# Fitting a nanobody to an OmpR/PhoB-type domain-containing protein

The surface this nanobody covers is mostly helical, with hydrophobic side chains lying among charged ones and an arginine-rich loop alongside. It belongs to an OmpR/PhoB-type domain-containing protein from Actinomycetes. All structures and binding effects here are computed, and none has been tested in the lab.

Target sequence: MDGVPVERWRAGKARNLFQFLVLNRGHVVPRERLYEVLWPDSDTDRSTSLKVAAHALRQILGSCPGGTGVEIVYQDVGYLLRCAEICIDTEEFEAAVDAAREAERTGDTGAALAAHHRAISLYQGDFLNGETADWVDEQRQWTRAMVLRSLHHLRADAMLRDDPRAVVTWCRRILSVDPYQEEAYQNLLVVHGMLGELGQVRSWYDLCVQRLRDGLDVGPTGRTRQIRDLALTGRLRGRRASAPRPASPRRPAARGLQPLSLTA

Starting nanobody: QLQLVESGGGLVQAGGSLRLSCTASGRSDYMGWFRQGPGKEREFVALIDWSGDSIYYADSVKGRFTISRDNAKNTLYLQMNSLKSEDTAVYYCAAGDAFFIWSELYDYWGKGTRVTVSS

Backbone model:
Amino acid sequence: MDGVPVERWRAGKARNLFQFLVLNRGHVVPRERLYEVLWPDSDTDRSTSLKVAAHALRQILGSCPGGTGVEIVYQDVGYLLRCAEICIDTEEFEAAVDAAREAERTGDTGAALAAHHRAISLYQGDFLNGETADWVDEQRQWTRAMVLRSLHHLRADAMLRDDPRAVVTWCRRILSVDPYQEEAYQNLLVVHGMLGELGQVRSWYDLCVQRLRDGLDVGPTGRTRQIRDLALTGRLRGRRASAPRPASPRRPAARGLQPLSLTA
Amino acid sequence: QLQLVESGGGLVQAGGSLRLSCTASGRSDYMGWFRQGPGKEREFVALIDWSGDSIYYADSVKGRFTISRDNAKNTLYLQMNSLKSEDTAVYYCAAGDAFFIWSELYDYWGKGTRVTVSS
């Protein structure tokens, strides 16, 4: 929604004000709290600085198409962000996360999976991507953790249903959020090995090695190499999950009619 | 070397309950239960991660079995309620570092504990 350069945000404080108000959407944030968050190292004239930031933010919001329902208002002792579209999306994500946990507590598997699907469909990327403030980083970590939790549940369900295409889909989504999660690579190696897709086994293993080296300066575990070897030597081919199901008399296999080689 | 020791198996009437325990010599990211019935292959029963935040069950036991762990004691539990004759099996504790439902991908196993459900 917001494509405005940082410099047009008046030294970044207007952007930081907006981001913090989004986190506290629907609630009046007192001035004293905004002083602590936005100007933690200064006590001089923060009232004027906040007014300047709020004015700059209003000017920026007035120029954004598609977000015309977004405004900031001063109320009682602080600022309130009013935004139907942004608040709805954030509230819906948090509600889906809460619904998933509740359905899990009550043992309602169908409701839990539906809530997990809803949570990942509402996830639009890292919370306030590009910001490094401590409170932003904490919220970002929480949001990522919840999305990964939902993806792990969807991946596990796919595995239990013996749906290898869905397992690949969810593992790819997991790696798009956390490219260092070695468990997801291991699952990809297993599933592609079971399908006899040896090129995919090699490609995912090589990518795992590359990402772990480049990002964390480590190699994959010995367990990952063992799984690669099992997959490449054909030891996993034709294996199924534990669930029996009526299979069609014939499936597209590694003979040119692969289920979806692009999911690798 | 991670060592796993199961206990709690026995004879029980259908509809009854039994609690299995598995004590581990160290930490593992995932612990779970597999079982092997007469003339059958070893099959997945349940799995739990270290935090207890991720718990998975085979469809055949969902709603009847509850997996839990006590990390202070390195002990895994399987509470089995509403037991059926089809639950008769040797139950094995397994441990590993990733979620798998295929027994051949686990390196660490207990010796198993027998559960017999009589009608």
């Amino acid at each position: 929604m917001d494509g405005v350069p940082v410099e047009r945000w008046r030294a970044g404080k207007a952007r930081n004000l907006f981001q913090f108000l989004v986190l506290n959407r629907g609630h009046v944030v007192p001035r004293e709290r905004l002083y602590e968050v936005l100007w933690p190292d200064s006590d001089t004239d923060r009232s004027t600085s906040l007014k300047v930031a709020a004015h700059a933010l209003r000017q920026i919001l007035g120029s954004c198409p598609g977000g015309t329902g977004v405004e900031i208002v001063y109320q009682d002792v602080g600022y309130l962000l009013r935004c139907a579209e942004i608040c709805i999306d954030t509230e819906e994500f948090e509600a889906a996360v809460d619904a998933a946990r509740e359905a899990e507590r009550t043992g309602d598997t169908g409701a839990a999976l539906a809530a997990h699907h809803r949570a990942i469909s509402l996830y639009q990327g890292d919370f306030l991507n590009g910001e490094t403030a401590d409170w932003v980083d904490e919220q970002r970590q929480w949001t990522r953790a919840m999305v990964l939790r939902s993806l792990h549940h969807l991946r596990a369900d796919a595995m239990l249903r013996d749906d290898p295409r869905a397992v690949v889909t969810w593992c790819r989504r997991i790696l798009s959020v956390d490219p260092y999660q070695e468990e997801a690579y291991q699952n990809l190696l297993v599933v592609h090995g079971m399908l006899g897709e040896l090129g995919q086994v090699r490609s995912w293993y090589d990518l795992c090695v590359q990402r772990l080296r480049d990002g964390l300066d480590v190699g994959p575990t010995g367990r990952t190499r063992q799984i690669r070897d099992l997959a490449l030597t054909g030891r996993l081919r034709g294996r199924r999950a534990s669930a029996p199901r009526p299979a069609s008399p014939r499936r597209p296999a590694a003979r040119g009619l692969q289920p979806l080689s692009l999911t690798a | 070397q991670l060592q796993l020791v199961e206990s709690g198996g026995g004879l029980v009437q259908a509809g009854g309950s039994l609690r299995l325990s598995c004590t581990a010599s160290g930490r593992s990211d995932y612990m779970g239960w597999f079982r092997q019935g007469p003339g059958k292959e070893r099959e997945f029963v349940a799995l739990i991660d270290w935090s207890g935040d991720s718990i998975y069950y085979a469809d055949s036991v969902k709603g009847r079995f509850t997996i839990s762990r006590d990390n202070a004691k390195n002990t895994l539990y399987l509470q089995m309620n509403s037991l059926k004759s089809e639950d008769t099996a040797v139950y094995y504790c397994a441990a590993g570092d990733a979620f798998f439902i295929w027994s051949e991908l686990y390196d660490y196993w207990g010796k198993g504990t027998r559960v017999t459900v009589s009608s």

At the start, the binder's third antigen-binding loop (CDR3) supplies much of the interface. Its hydrophobic residues meet target side chains such as M159, V190 and I227, while binder E104 and D107 pair with target R239 and R223. Each design mutates the current lead, the best sequence so far, and is compared with it.

## W102L

What happens when leucine replaces the binder's W102?

Prediction: W102L ranks better and becomes the current lead. The tryptophan lies against target M159, V190 and M194 and hydrogen-bonds to the backbone of R240. Leucine cannot make that bond and touches only M194 and R239 on the target. Binder D97 and F100 gain contacts with target R223, although binder F99 loses a hydrogen bond. The benefit may come from the loop resettling.

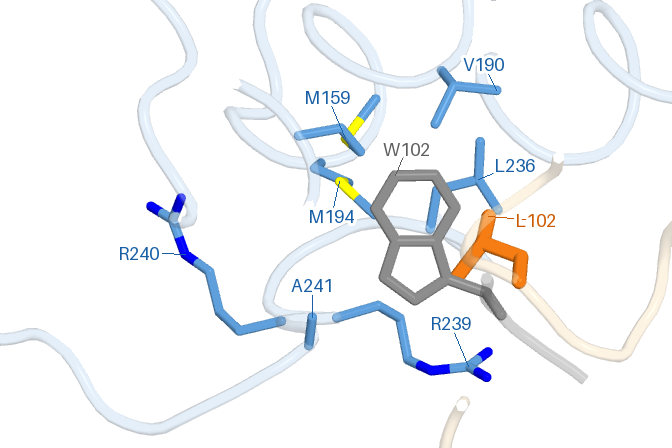
W102L near target M159, V190 and M194, with the old side chain gray, the new one orange and the target's residues blue. Dashes in these pictures mark polar contacts in a single prediction; the text counts only contacts that most of the models share.

## F100V+L102Y

How does the binder fare with valine at 100 and tyrosine at 102?

Prediction: The pair ranks worse. F100 contacts target Q186, R223 and I227, whereas valine only grazes M159, E183 and N187 in a shifted pose. Tyrosine reaches target M159, V190, V191 and M194, more than leucine does. Losing the ring at 100 may outweigh that, but the two effects cannot be separated.

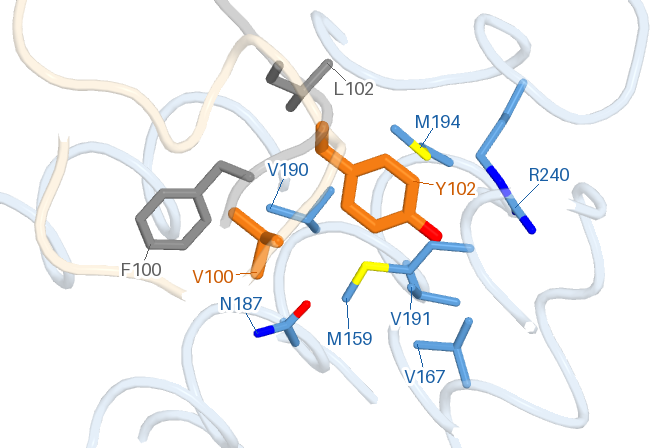
F100V+L102Y beside target M159, N187, V190 and M194.

## D29N+L102W

What if asparagine goes in at 29 and tryptophan returns to 102?

Prediction: This is expected to boost binding, and it becomes the current lead. Tryptophan regains target M159 and V190, the pose shifts, and binder Y30 hydrogen-bonds to target E183. Only D29N now differs from the start, so it accounts for the net gain over that sequence. The contacts do not explain why, since neither residue at 29 steadily touches the target.

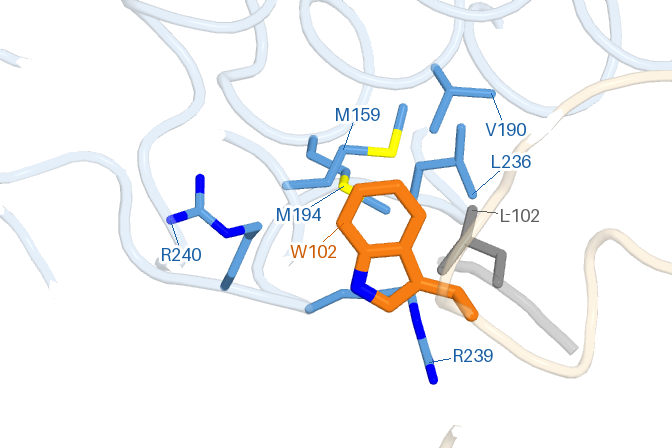
L102W among target M159, V190, M194 and R240.

## Y56P+L105I

What do proline at 56 and isoleucine at 105 do?

Prediction: Their predicted effect is negative. Y56 rests on target H153 and A156, while proline merely brushes L160. Isoleucine keeps leucine's contact with target V190 and its backbone hydrogen bond to R223. The binder shifts, and its S54 loses a hydrogen bond to target H153. Proline, which removes a ring and constrains the backbone, seems the likelier cause.

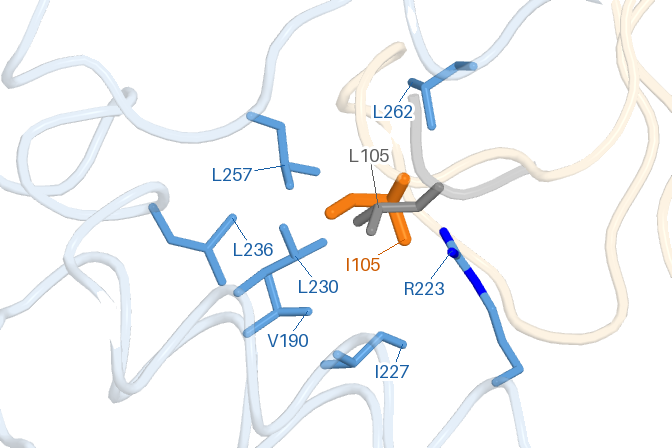
L105I near target V190, R223 and L257.

## F99D+D107T

How does aspartate at 99 work with threonine at 107?

Prediction: The design ranks far worse. In the lead, F99 nestles against target R155, A156 and M159, with backbone hydrogen bonds to E183 and N187, and binder D107 forms a salt bridge with target R223. The variant cannot be placed reliably, so its contacts are unknown. Putting a charge where a hydrophobic ring sits is a plausible cost.

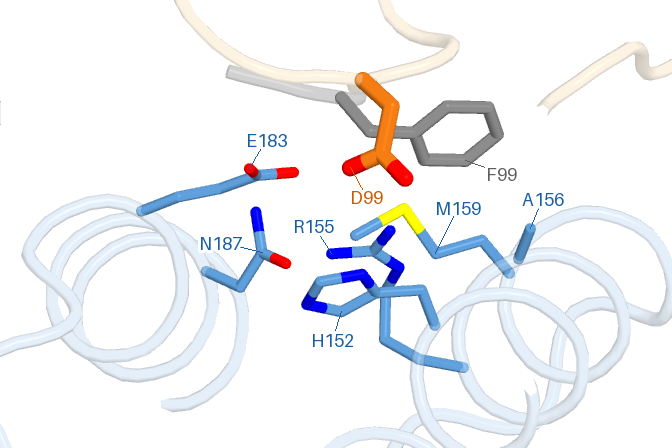
F99D, laid onto the lead's pose, near target R155, A156 and M159.

## G52D+E104D

What comes of aspartates at both 52 and 104?

Prediction: Together they are predicted to boost binding, making D29N+G52D+E104D the current lead. G52 has no stable contact, but aspartate leans on target R149, whose positive charge should suit it. The shorter acid at 104 keeps the salt bridge to target R239. Binder S54 gains a hydrogen bond to target R149, binder Y57 and D59 reach target R245, and binder D53 releases target R101 and R149. Neither mutation can be credited alone.

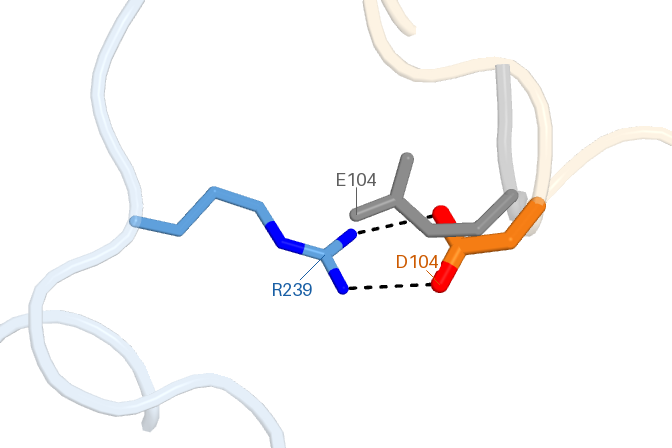
E104D beside target R239.

## S51G+D53Y

Do glycine at 51 and tyrosine at 53 change anything?

Prediction: The ranking is about the same, and the lead stays. Neither position holds a lasting target contact before or after, which probably explains why such different side chains are tolerated.

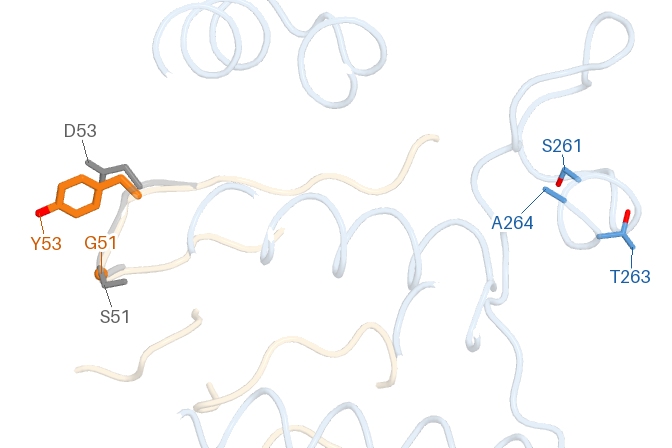
S51G+D53Y with target S261, T263 and A264.

## D53K

What does reversing the charge at binder position 53 do?

Prediction: D53K leaves predicted binding essentially unchanged and is not kept. Although D53 forms salt bridges in the starting design, it has no regular partner in this lead, and lysine finds none either.

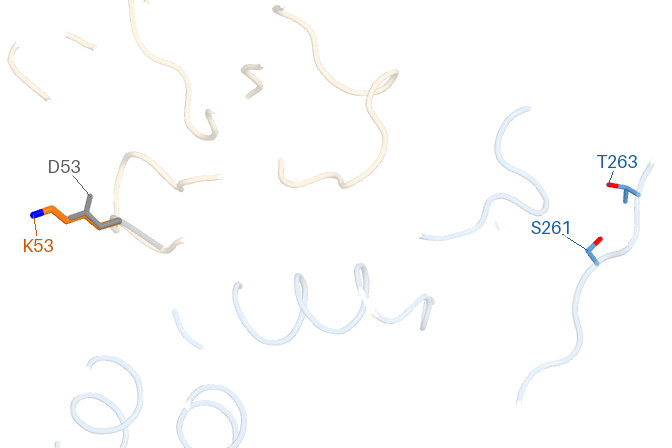
D53K with target S261 and T263.

## D107K

What about the same reversal at 107?

Prediction: D107K ranks about level with the lead, which stays. Aspartate forms a salt bridge with target R223, while lysine makes no persistent contact. That bridge apparently contributes little, perhaps because water competes well for both charges.

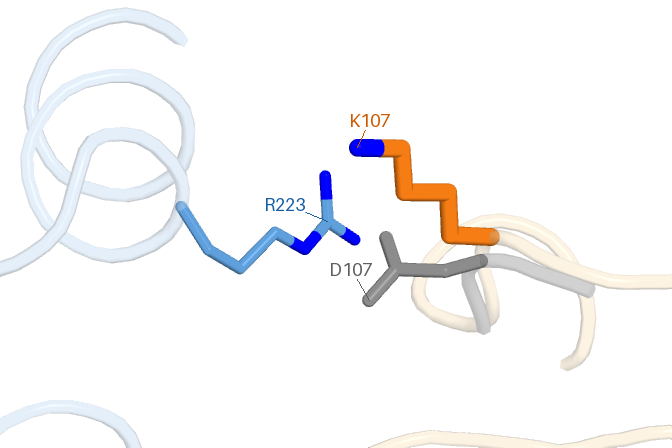
D107K beside target R223.

## Y56T+L105F

How do threonine at 56 and phenylalanine at 105 compare with the lead?

Prediction: They are expected to diminish binding. Threonine touches target L160 instead of the tyrosine's partners, H153 and A156. Phenylalanine keeps leucine's contacts and adds target I227. The pose moves, breaking hydrogen bonds to target R149 and R245. As with Y56P+L105I, the missing ring at 56 may be responsible.

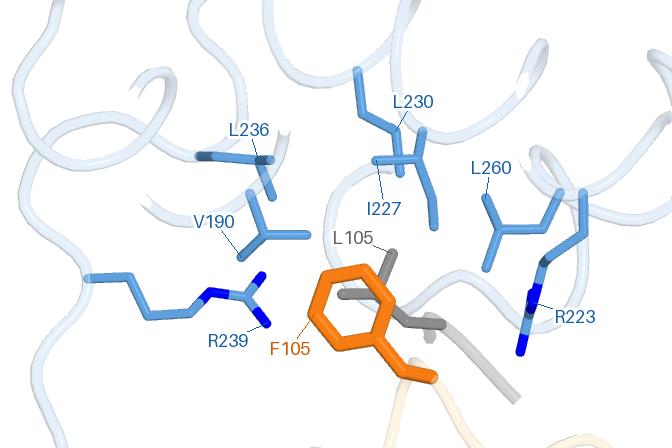
L105F near target V190, R223 and I227.

## S54R+D97G

What follows from arginine at 54 and glycine at 97?

Prediction: The predicted effect is strongly negative. S54 hydrogen-bonds to target R149 and H153. Arginine bonds to the backbone of target R149 but brings two positive charges together, and the binder shifts. Binder position 97 only skims target E183 either way. Repulsion is a reasonable explanation, though glycine could also loosen CDR3.

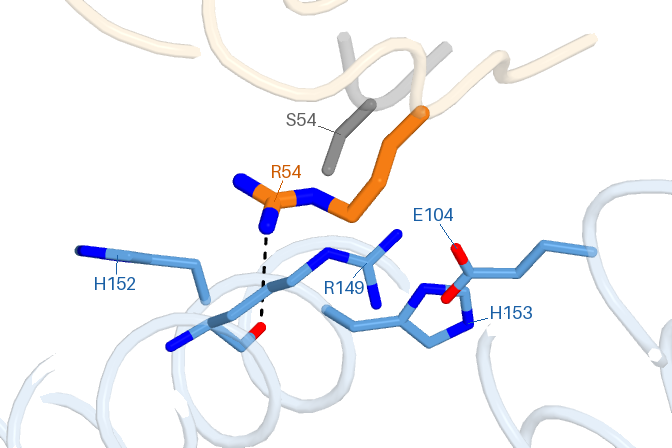
S54R among target R149, H152 and H153.

## S51G+L105F

What if phenylalanine at 105 is paired with glycine at 51?

Prediction: This design ranks about the same and is not carried forward. Position 51 still has no steady contact. Phenylalanine retains target V190 and R223 and adds I227 and L236, while contacts with target R245 disappear as the pose shifts. Its tolerance here suggests that Y56T is the costly part of Y56T+L105F.

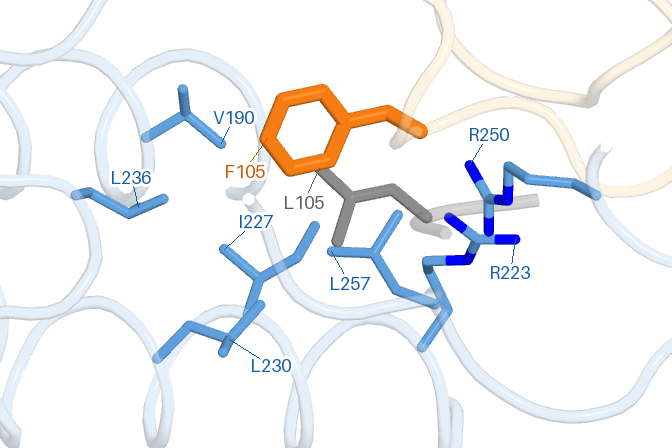
L105F with target V190, I227 and L236.

## Y30N+F99I

How does the binder respond to asparagine at 30 and isoleucine at 99?

Prediction: The pair is predicted to diminish binding sharply. Y30 hydrogen-bonds to target R155 and E183, and the shorter asparagine holds neither. Isoleucine leaves the F99 site for target Q186 and I227, while binder F100 moves onto target A156, M159 and L160. The neighbors roughly trade places, suggesting that one or both lost rings help position the loop.

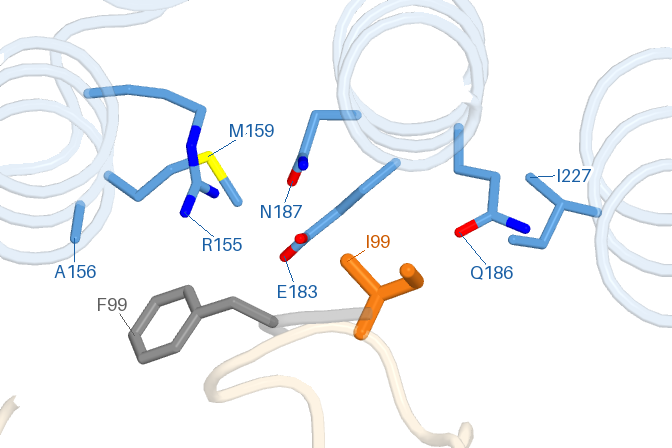
F99I near target R155, M159, Q186 and I227.

## Y56F

What happens when the binder's Y56 loses its hydroxyl?

Prediction: Y56F has a neutral predicted effect, so the lead stands. Phenylalanine covers target H153 and A156 just as tyrosine does. Taken with the proline and threonine designs, this suggests that the ring is the useful part.

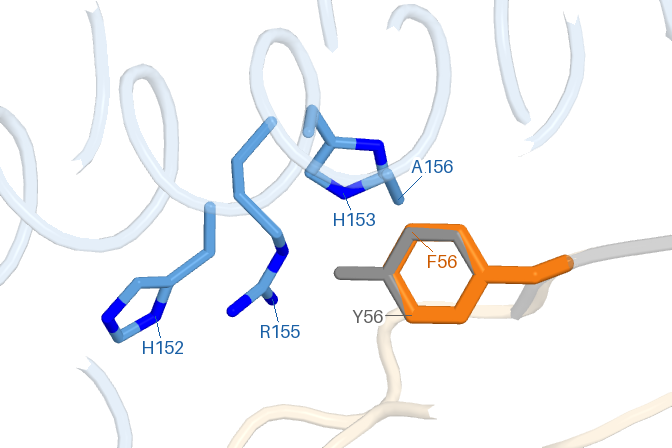
Y56F beside target H153 and A156.

## F100A

What does alanine do at binder position 100?

Prediction: F100A ranks far worse. Phenylalanine spans target Q186, V190 and I227, whereas alanine has only glancing contact with M159 and N187. The pose shifts, and new contacts from binder W102 and L105 do not compensate. This single mutation isolates the importance of F100, probably as bulk that fills a largely hydrophobic site.

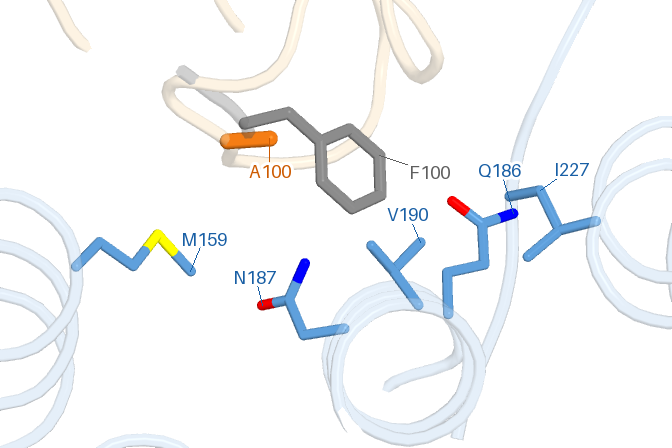
F100A among target Q186, V190 and I227.

## S51N+D104E

What results from asparagine at 51 and a return to glutamate at 104?

Prediction: The ranking hardly moves, and the lead is retained. Neither residue at 51 engages the target steadily, and either acid at 104 pairs with target R239. Binder Y57 and D59 lose target R245 at no evident cost. This hints that G52D matters more in the earlier G52D+E104D gain.

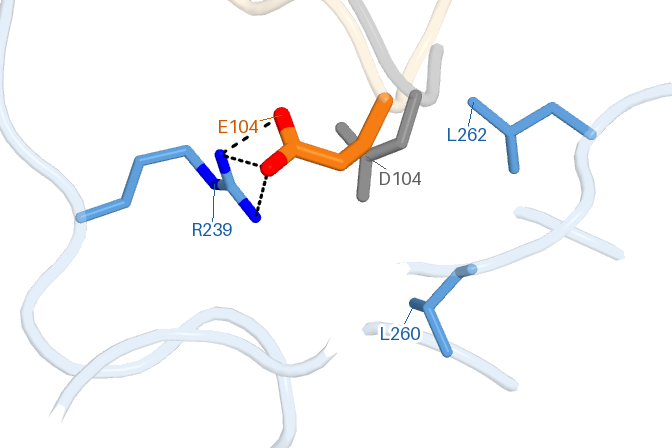
D104E with target R239, L260 and L262.

## S54I+D104N

Where do isoleucine at 54 and asparagine at 104 leave the design?

Prediction: It ranks worse. Isoleucine still touches target R149 and H153 but lacks serine's hydrogen bonds. Uncharged asparagine gives up the salt bridge to target R239 and scarcely reaches R223 in the shifted pose. Either lost polar interaction could explain the decline.

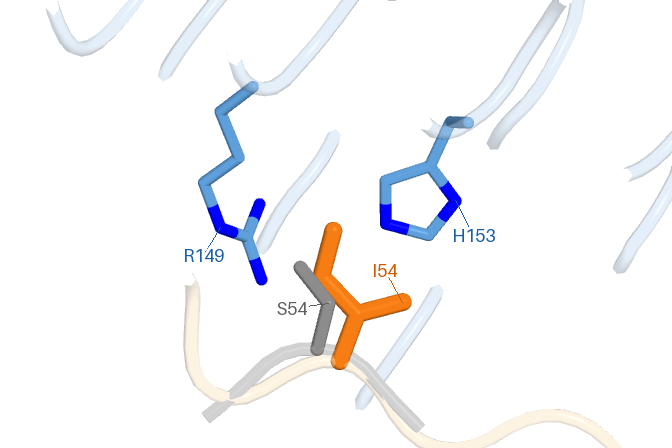
S54I beside target R149 and H153.

## The final design: D29N+G52D+E104D

The best design overall is D29N+G52D+E104D. It ranks far better than the start, and its interface is modeled with confidence.

Final sequence: QLQLVESGGGLVQAGGSLRLSCTASGRSNYMGWFRQGPGKEREFVALIDWSDDSIYYADSVKGRFTISRDNAKNTLYLQMNSLKSEDTAVYYCAAGDAFFIWSDLYDYWGKGTRVTVSS

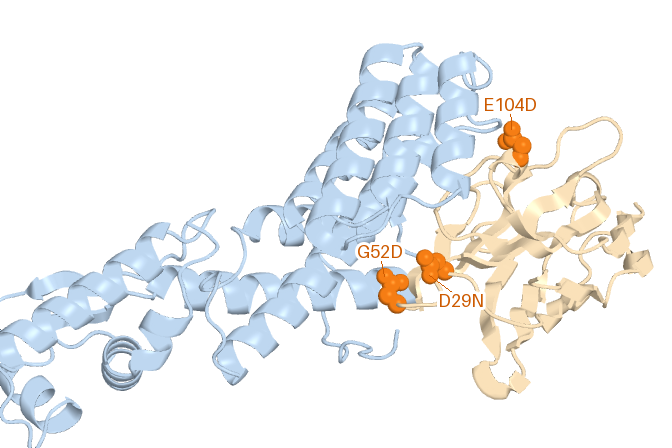
The final complex, with the target pale blue, the binder pale orange and the side chains of D29N+G52D+E104D as orange spheres.

## What this target wants from a binder

The predictions favor a bulky hydrophobic center in CDR3. The clearest case is binder F100, against target Q186, V190 and I227. Binder F99, against target R155, A156 and M159, also looks important, though it is only changed in pairs. Tryptophan or leucine can serve at binder position 102, and leucine or phenylalanine at 105.

Around that center, the favored binder has an aromatic ring at 56, a hydrogen-bonding tyrosine at 30 and a small polar serine at 54. It also places aspartate at 52 near target R149 and either acid at 104 facing target R239. Most of this evidence comes from paired mutations. Asparagine is favored at binder position 29 for reasons the contacts do not reveal, while 51, 53 and 107 tolerate varied side chains.

The predictions argue most directly against shrinking binder F100. They also caution against removing the binder's rings at 30, 56 or 99, neutralizing its acid at 104, or putting a positive or hydrophobic side chain at 54, next to target R149.